Designing a minibinder against an AcrR family regulator

The target is a DNA-binding transcriptional regulator of the AcrR family, from Actinomycetes.

Target sequence: MTMQPGTDSPSRQRRRRADARRNRERVLEVARAAYATEGPSVSVHEIARRAGVGNGTVGRHFPTKEALLAAVVRHRLAELVGYARELSSTTDAGTAFFKYFAIMVREGAADRSFVDTLAGSGMITAAMAAGPEYDFRGALASLLASAKAAGTVRADVDVADVEALAVGCMTRRSDRGDHSARERLVEVVSEGFRPRHA

Starting binder sequence: MPYLEFLFRASAVSVIEHSEDSAKNPNLTKKQLETIIKKLKDVLKNSEFFIKTSEEPEIFEEIKKKAEELIKIFEERLKNL

Predicted structure:
Amino acid sequence: MTMQPGTDSPSRQRRRRADARRNRERVLEVARAAYATEGPSVSVHEIARRAGVGNGTVGRHFPTKEALLAAVVRHRLAELVGYARELSSTTDAGTAFFKYFAIMVREGAADRSFVDTLAGSGMITAAMAAGPEYDFRGALASLLASAKAAGTVRADVDVADVEALAVGCMTRRSDRGDHSARERLVEVVSEGFRPRHA
Amino acid sequence: MPYLEFLFRASAVSVIEHSEDSAKNPNLTKKQLETIIKKLKDVLKNSEFFIKTSEEPEIFEEIKKKAEELIKIFEERLKNL
Repeated sequence: MTMQPGTDSPSRQRRRRADARRNRERVLEVARAAYATEGPSVSVHEIARRAGVGNGTVGRHFPTKEALLAAVVRHRLAELVGYARELSSTTDAGTAFFKYFAIMVREGAADRSFVDTLAGSGMITAAMAAGPEYDFRGALASLLASAKAAGTVRADVDVADVEALAVGCMTRRSDRGDHSARERLVEVVSEGFRPRHA
Repeated sequence: MPYLEFLFRASAVSVIEHSEDSAKNPNLTKKQLETIIKKLKDVLKNSEFFIKTSEEPEIFEEIKKKAEELIKIFEERLKNL
């Protein structure tokens, strides 16, 4: 005699998958904030507690701090690609690249500490991800190409130039109390992307 | 992996610039020198990884060269304390 006490309807299974995804995202966001403000000493178990997610569940998905950090970086990468896709669908082609450039600089400046932790641990390869939702350079290239076609970005700028300029903006020193320096540099660089006529 | 390369470039540039500023300070302690050297050696190790894996290895070769030059400077100062 076989009992079927755990037969789930499709609706209950969808709710379970949604809850699990929401829990994972909550854990990753709590981890990102904790590592940014308190550093890498915060334990996986403490992060699970703050996120309101069971220690057993989090421990199975993230058995080490390094695994959790790699997942945070991959999640951030997917968010950045998602921002590019959202801008592509909701924003004028001539404008979307400029908005994304500002986002890249802001988010990259905030995310820089994760790579220091991963680099020091030798776990850079654990943060690697494949697939279209992780294709950051492809997303950037697509927005740049659209802006060039719209006539708002000069034809002779390529993705490597944009990345180099973004690095420059991200590393702008503001130790002299100038808290708007990075934003000002983004504005200066963004104006430099525009076509000029002799 | 362009995003991790992108973040590493920014981190490495920052370490190199802070180290260049620190080189101007004649009064660094032993602990400060050791900390700077460790950060530069981490930059060097990770540059070697990206030289092998990047589509643009010349970027990371330049970072490696600067880190090596700075390591020499700070190791000499540490030796002469």

All structures and changes in binding reported here are predictions rather than measurements.

Problem 1. The starting design is the first template. What does K45R + F49T, in its second helix, do?

Solution. The modelled interface improves. Lys45 has no stable partner, whereas Arg45 hydrogen-bonds to the backbone of target Ala119. Phe49 rests against target Ile124 and Thr125, while the smaller Thr49 only grazes Thr125. The new bond may outweigh the lost packing, but neither edit is tried alone. Both enter the template.

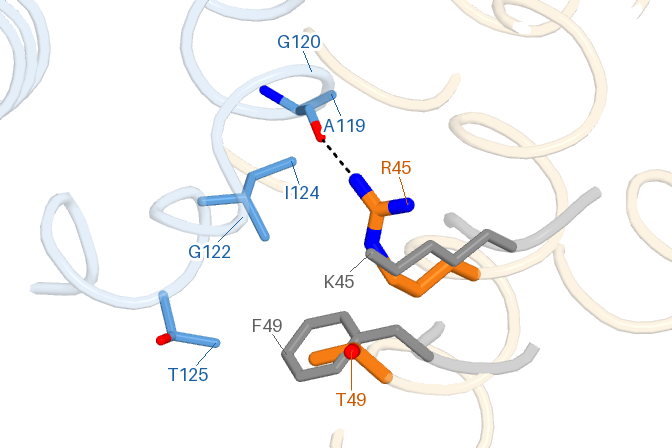
K45R + F49T near target Ala119, Ile124 and Thr125, with old side chains gray, new ones orange and target residues blue. Each close-up shows one of several predicted models, with close polar atoms joined by dashes; the text counts only contacts that most of the models share.

Problem 2. How does Y3L, near the start of the first helix, fare?

Solution. It comes out far behind in the prediction. Tyr3 lies against target Arg76, Leu77, Leu80 and Phe136 and hydrogen-bonds to Asp111. Leu3 keeps the hydrophobic partners but loses Arg76 and Asp111, and binder Leu7 and Arg45 also lose contacts. The site seems to need tyrosine's reach and hydroxyl as well as nonpolar bulk. Tyr3 stays.

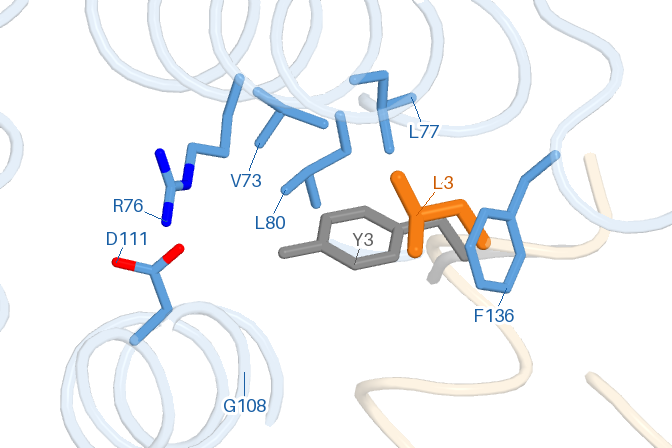
Y3L among target Arg76, Leu77, Leu80, Asp111 and Phe136.

Problem 3. What follows from L4E + R9K, both in the first helix?

Solution. The modelled interface deteriorates sharply, and the binder cannot be placed reliably. In the template, Leu4 meets target Ile124, Ala127 and Met128, and Arg9 lies along Ala164 and Val167. A charged glutamate on that hydrophobic patch is a plausible cause, though the shorter lysine may contribute. Neither edit is kept.

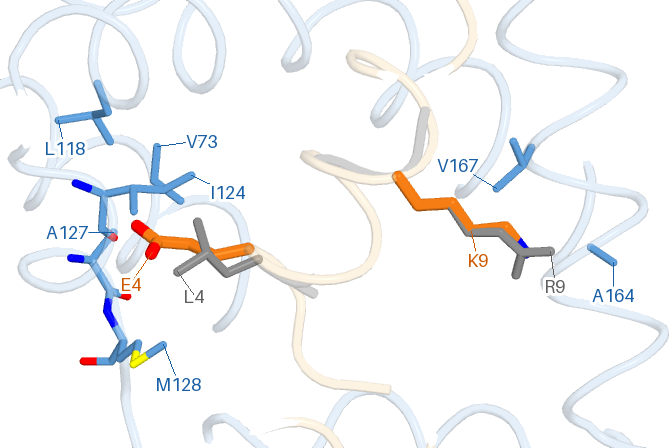
L4E + R9K laid onto the template's pose, with target Ile124, Ala127, Met128, Ala164 and Val167.

Problem 4. Where does L7G + E55D, in the first helix and a loop, leave the design?

Solution. It falls far behind in the prediction, with no dependable bound structure. The template's Leu7 fits against target Gly108, Asp111 and Val115, while Glu55 merely brushes Arg137. Glycine removes the packing side chain and tends to destabilize helices, making it the likelier cause. The template stands.

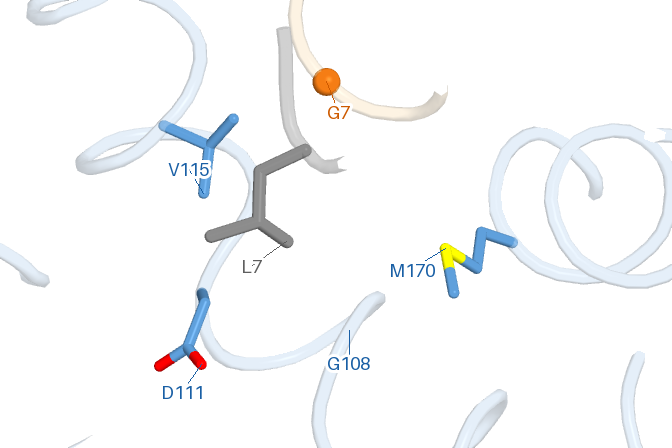
L7G beside target Gly108, Asp111 and Val115.

Problem 5. What happens with F8L + E17Q, both in the first helix?

Solution. This pair comes out ahead in the prediction. Leu8 keeps Phe8's contacts with target Val115 and Ile124 and adds Ala119. Gln17, like Glu17, hardly reaches target Thr171. Binder Ser14 gains a hydrogen bond to target Arg112 and binder Thr53 meets target Met128, while binder Leu4, Ala10 and Asn46 give up some packing. Leucine may fit more easily, but removing a negative charge could also matter. Both edits are carried forward.

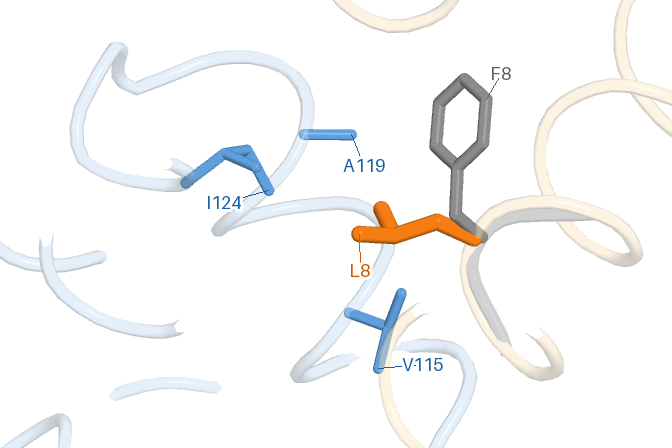
F8L with target Val115, Ala119 and Ile124.

Problem 6. What is the effect of L7H + R9V in the first helix?

Solution. The modelled interface deteriorates greatly, leaving the binding mode uncertain. Histidine brings a polar ring to where Leu7 meets target Gly108 and Val115. Valine is much shorter than Arg9, which lies on target Ala164 and Val167, and is less suited to a helix. Either could be responsible, and both are dropped.

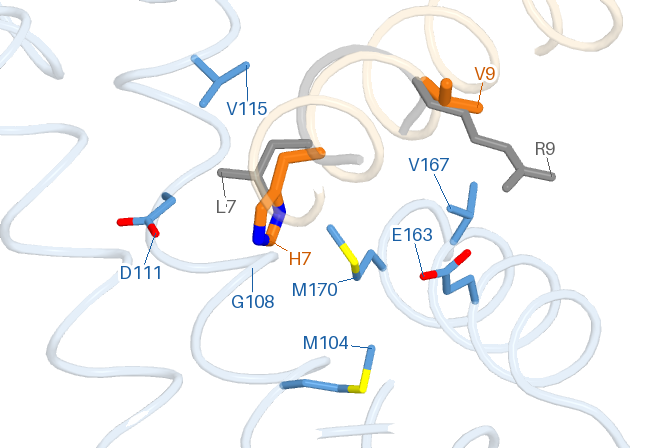
L7H + R9V laid onto the template's pose, with target Gly108, Val115 and Val167.

Problem 7. What does S11A, midway along the first helix, change?

Solution. The design comes out behind in the prediction. Ser11 hydrogen-bonds to target Asp116, whereas Ala11 makes only glancing contact with Arg112, Val115 and Asp116. Binder Thr53 also loses target Met128. Alanine generally favors helices, so the hydroxyl's bond probably matters more here than helix propensity. Ser11 remains.

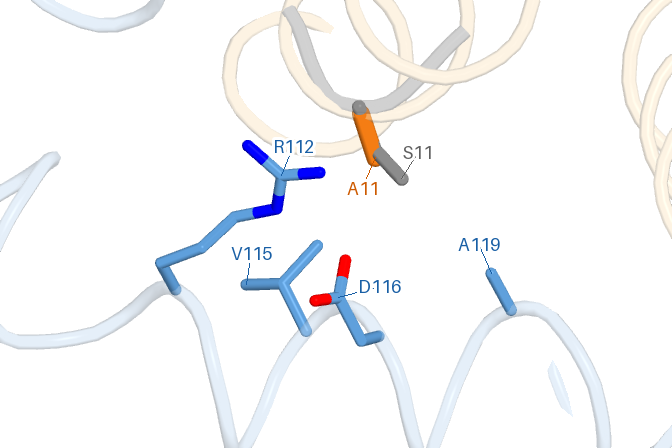
S11A beside target Arg112, Val115 and Asp116.

Problem 8. How does R9D + N46Q, with an edit in each of the first two helices, compare?

Solution. It lands far behind in the prediction, without a trustworthy placement. Aspartate lacks the long chain that Arg9 lays on target Ala164 and Val167, and brings negative charge near Glu163. The template's Asn46 touches target Ile124 and hydrogen-bonds to the backbone of Ala119, a geometry that the longer glutamine might upset. The effects cannot be separated, and the template is unchanged.

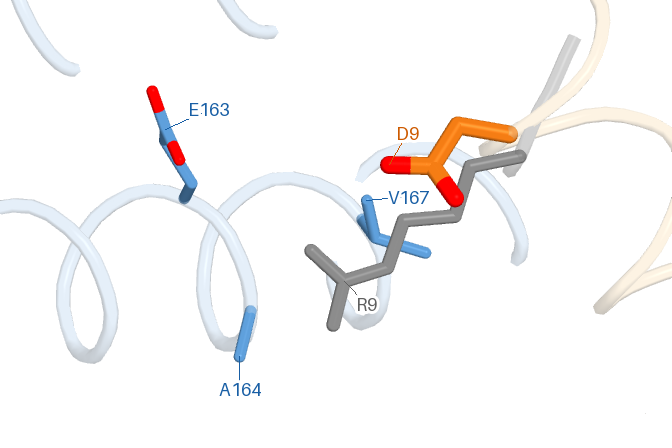
R9D laid onto the template's pose, near target Glu163, Ala164 and Val167.

Problem 9. What comes of F50M in the second helix?

Solution. The modelled interface improves. Phe50 contacts target Ile124 and Met128, and Met50 keeps only Met128, but the first helix adjusts. Binder Leu4 regains Ile124, Leu8 trades Val115 and Ala119 for Met128, and Tyr3 adds packing against Asp111, although Ser14 loses its bond to Arg112. Flexible methionine may let its neighbors settle better around the target's hydrophobic patch. The edit joins the template.

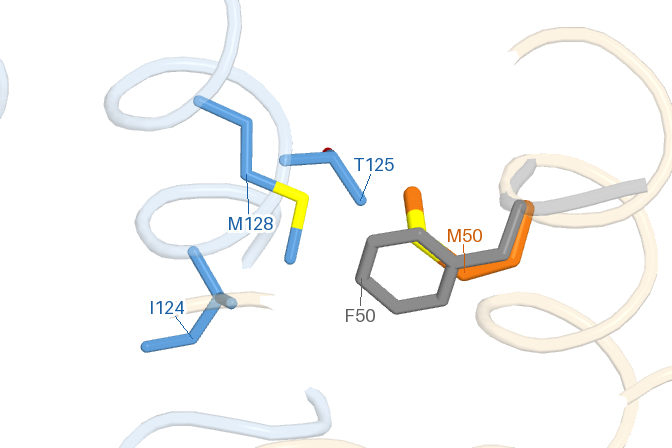
F50M with target Ile124, Thr125 and Met128.

Problem 10. What does A10H + S11N do at neighboring positions of the first helix?

Solution. The modelled interface deteriorates severely, and no convincing complex emerges. The template's Ala10 sits against target Arg112 and Val167, while Ser11 touches Arg112 and bonds to Asp116. Both replacements are larger, so crowding is plausible, and asparagine may not reproduce serine's bond. Neither is adopted.

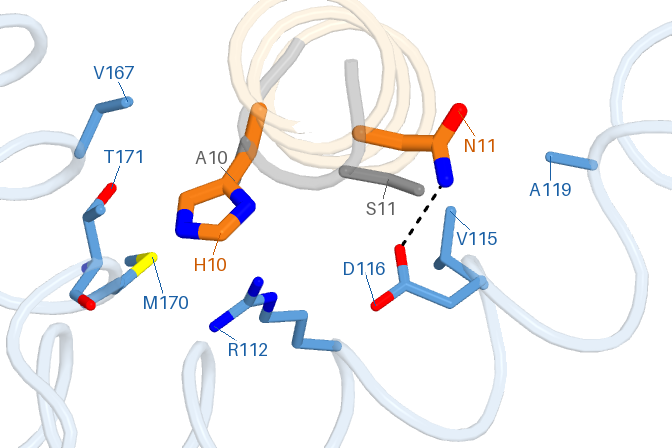
A10H + S11N laid among target Arg112, Asp116 and Val167.

Problem 11. How does F6I + S11A, in the first helix, turn out?

Solution. It comes out far behind in the prediction. Phe6 spans target Met104, Phe136, Glu163, Ala166, Val167 and Met170, whereas Ile6 loses Met104, Ala166 and Val167. Ala11 again forfeits the Asp116 bond, and binder Ala10 and Val13 lose target Val167. S11A alone costs less on an earlier template, suggesting that isoleucine adds to the loss by underfilling the ring's pocket. Both edits are set aside.

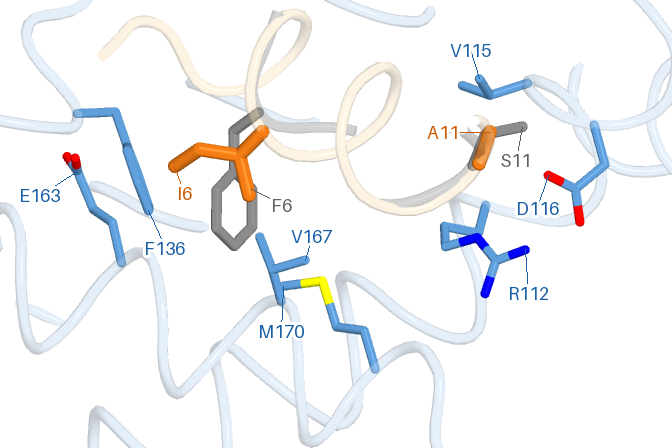
F6I + S11A with target Asp116, Phe136, Glu163, Val167 and Met170.

Problem 12. What is the result of Y3R in the first helix?

Solution. The modelled interface deteriorates steeply, and the binder's position becomes unreliable. Arginine could in principle pair with target Asp111, as Tyr3's hydroxyl does, but it would put a charge among Leu77, Leu80 and Phe136. Together with Y3L, this suggests that the site needs both a hydrophobic ring and a polar tip. Tyr3 is retained.

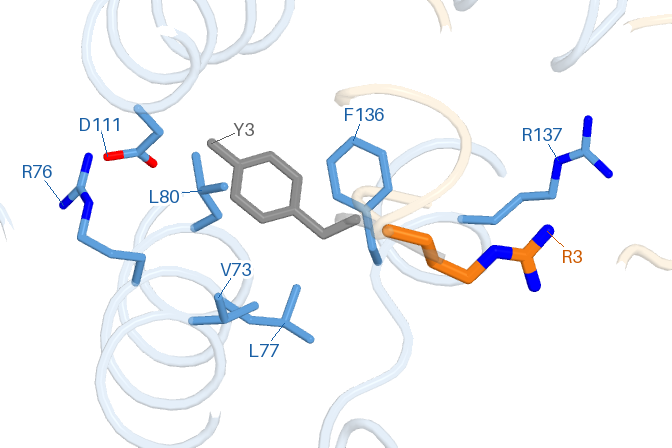
Y3R laid onto the template's pose, with target Leu77, Leu80, Asp111 and Phe136.

Problem 13. What about Y3S + L4M, side by side in the first helix?

Solution. The pair ends up far behind in the prediction, with no well-defined complex. Serine has a hydroxyl but lacks the ring that fills Tyr3's pocket and carries that group to target Asp111. Methionine stays hydrophobic but alters the shape Leu4 presents to target Val73, Ile124, Ala127 and Met128. Earlier trials point to losing tyrosine, without clearing L4M. The template holds.

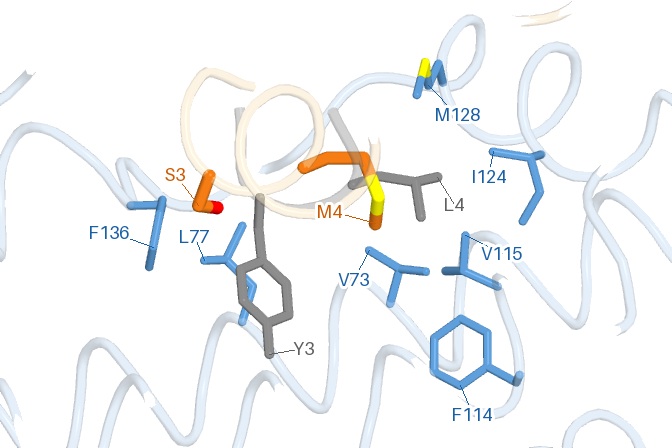
Y3S + L4M laid onto the template's pose, with target Val73, Leu77, Ile124, Met128 and Phe136.

Problem 14. What does L4Y + S14H, in the first helix, bring?

Solution. The modelled interface deteriorates by a wide margin. Ser14 scarcely meets the target, while His14 leans on Arg112 and hydrogen-bonds to it. Tyr4, however, keeps Met128 and loses Leu4's contacts with Val73, Ile124 and Ala127. Binder Tyr3, Leu8 and Ser11 also shed packing. The ring may be too bulky, though histidine could disturb the helix's fit too. Neither edit is taken up.

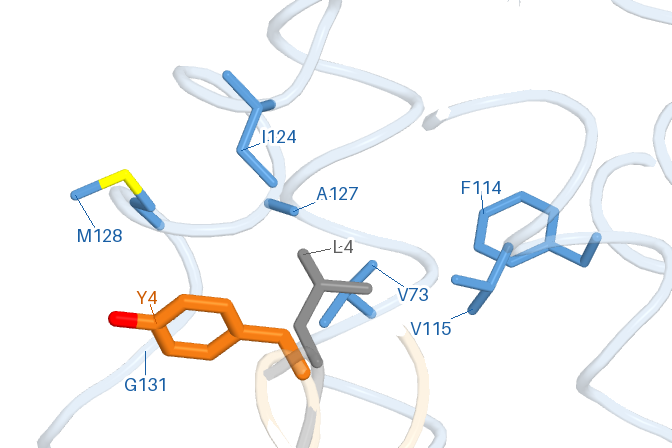
L4Y among target Val73, Ile124, Ala127 and Met128.

Problem 15. How does L4F + R9E, in the first helix, perform?

Solution. It comes out far behind in the prediction, and the binder finds no reliable seat. Phenylalanine may crowd Leu4's site between target Val73 and Met128, while glutamate reverses Arg9's charge near target Glu163. Neither position is ever edited alone, so the cause stays unresolved. Both edits are discarded.

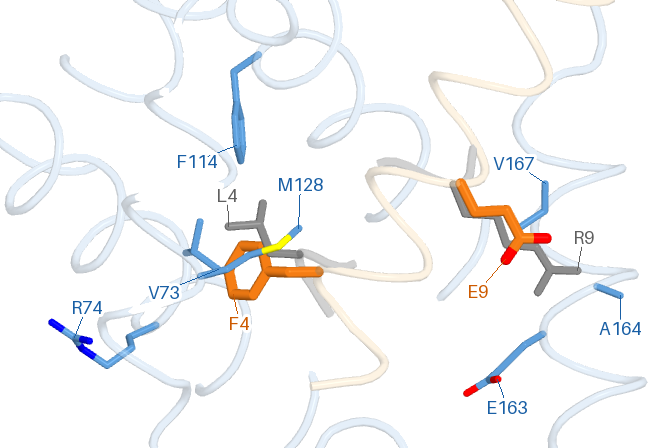
L4F + R9E laid onto the template's pose, with target Val73, Met128, Glu163 and Val167.

The best design is the template from trial 9, carrying F8L + E17Q + K45R + F49T + F50M. It comes out far ahead of the start in the prediction, with a confidently modelled interface.

Final binder sequence: MPYLEFLLRASAVSVIQHSEDSAKNPNLTKKQLETIIKKLKDVLRNSETMIKTSEEPEIFEEIKKKAEELIKIFEERLKNL

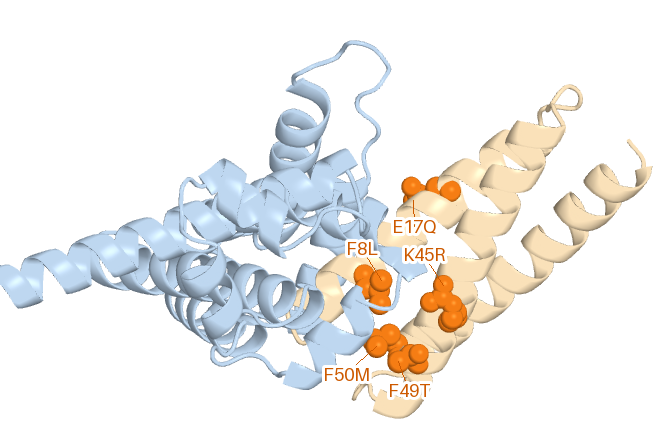
The whole final complex, with the target pale blue, the binder pale orange and side chains that differ from the start as orange spheres.

The predictions favor an interface carried by the binder's first helix. The most direct evidence supports Tyr3, with its ring against target Leu77, Leu80 and Phe136 and its hydroxyl bonded to Asp111, and Ser11, bonded to target Asp116. Paired edits suggest keeping an aromatic ring at Phe6, aliphatic side chains at Leu4 and Leu7, a small one at Ala10, and the long Arg9 along target Ala164 and Val167.

Around target Ile124 and Met128, the predictions favor Met50 over phenylalanine and, as parts of pairs, the smaller Leu8 and Thr49. Binder Arg45 and Asn46 supply hydrogen bonds to the backbone of target Gly120 and Ala119 in the final model. Binder Asp21 and Glu56 form salt bridges with target Arg173 and Arg137, though neither is tested. The predictions argue against replacing Tyr3 or removing Ser11's hydroxyl and, less directly, against charge or rings at binder position 4, glycine or histidine at 7, shorter or acidic side chains at 9, and added bulk at 10 and 11.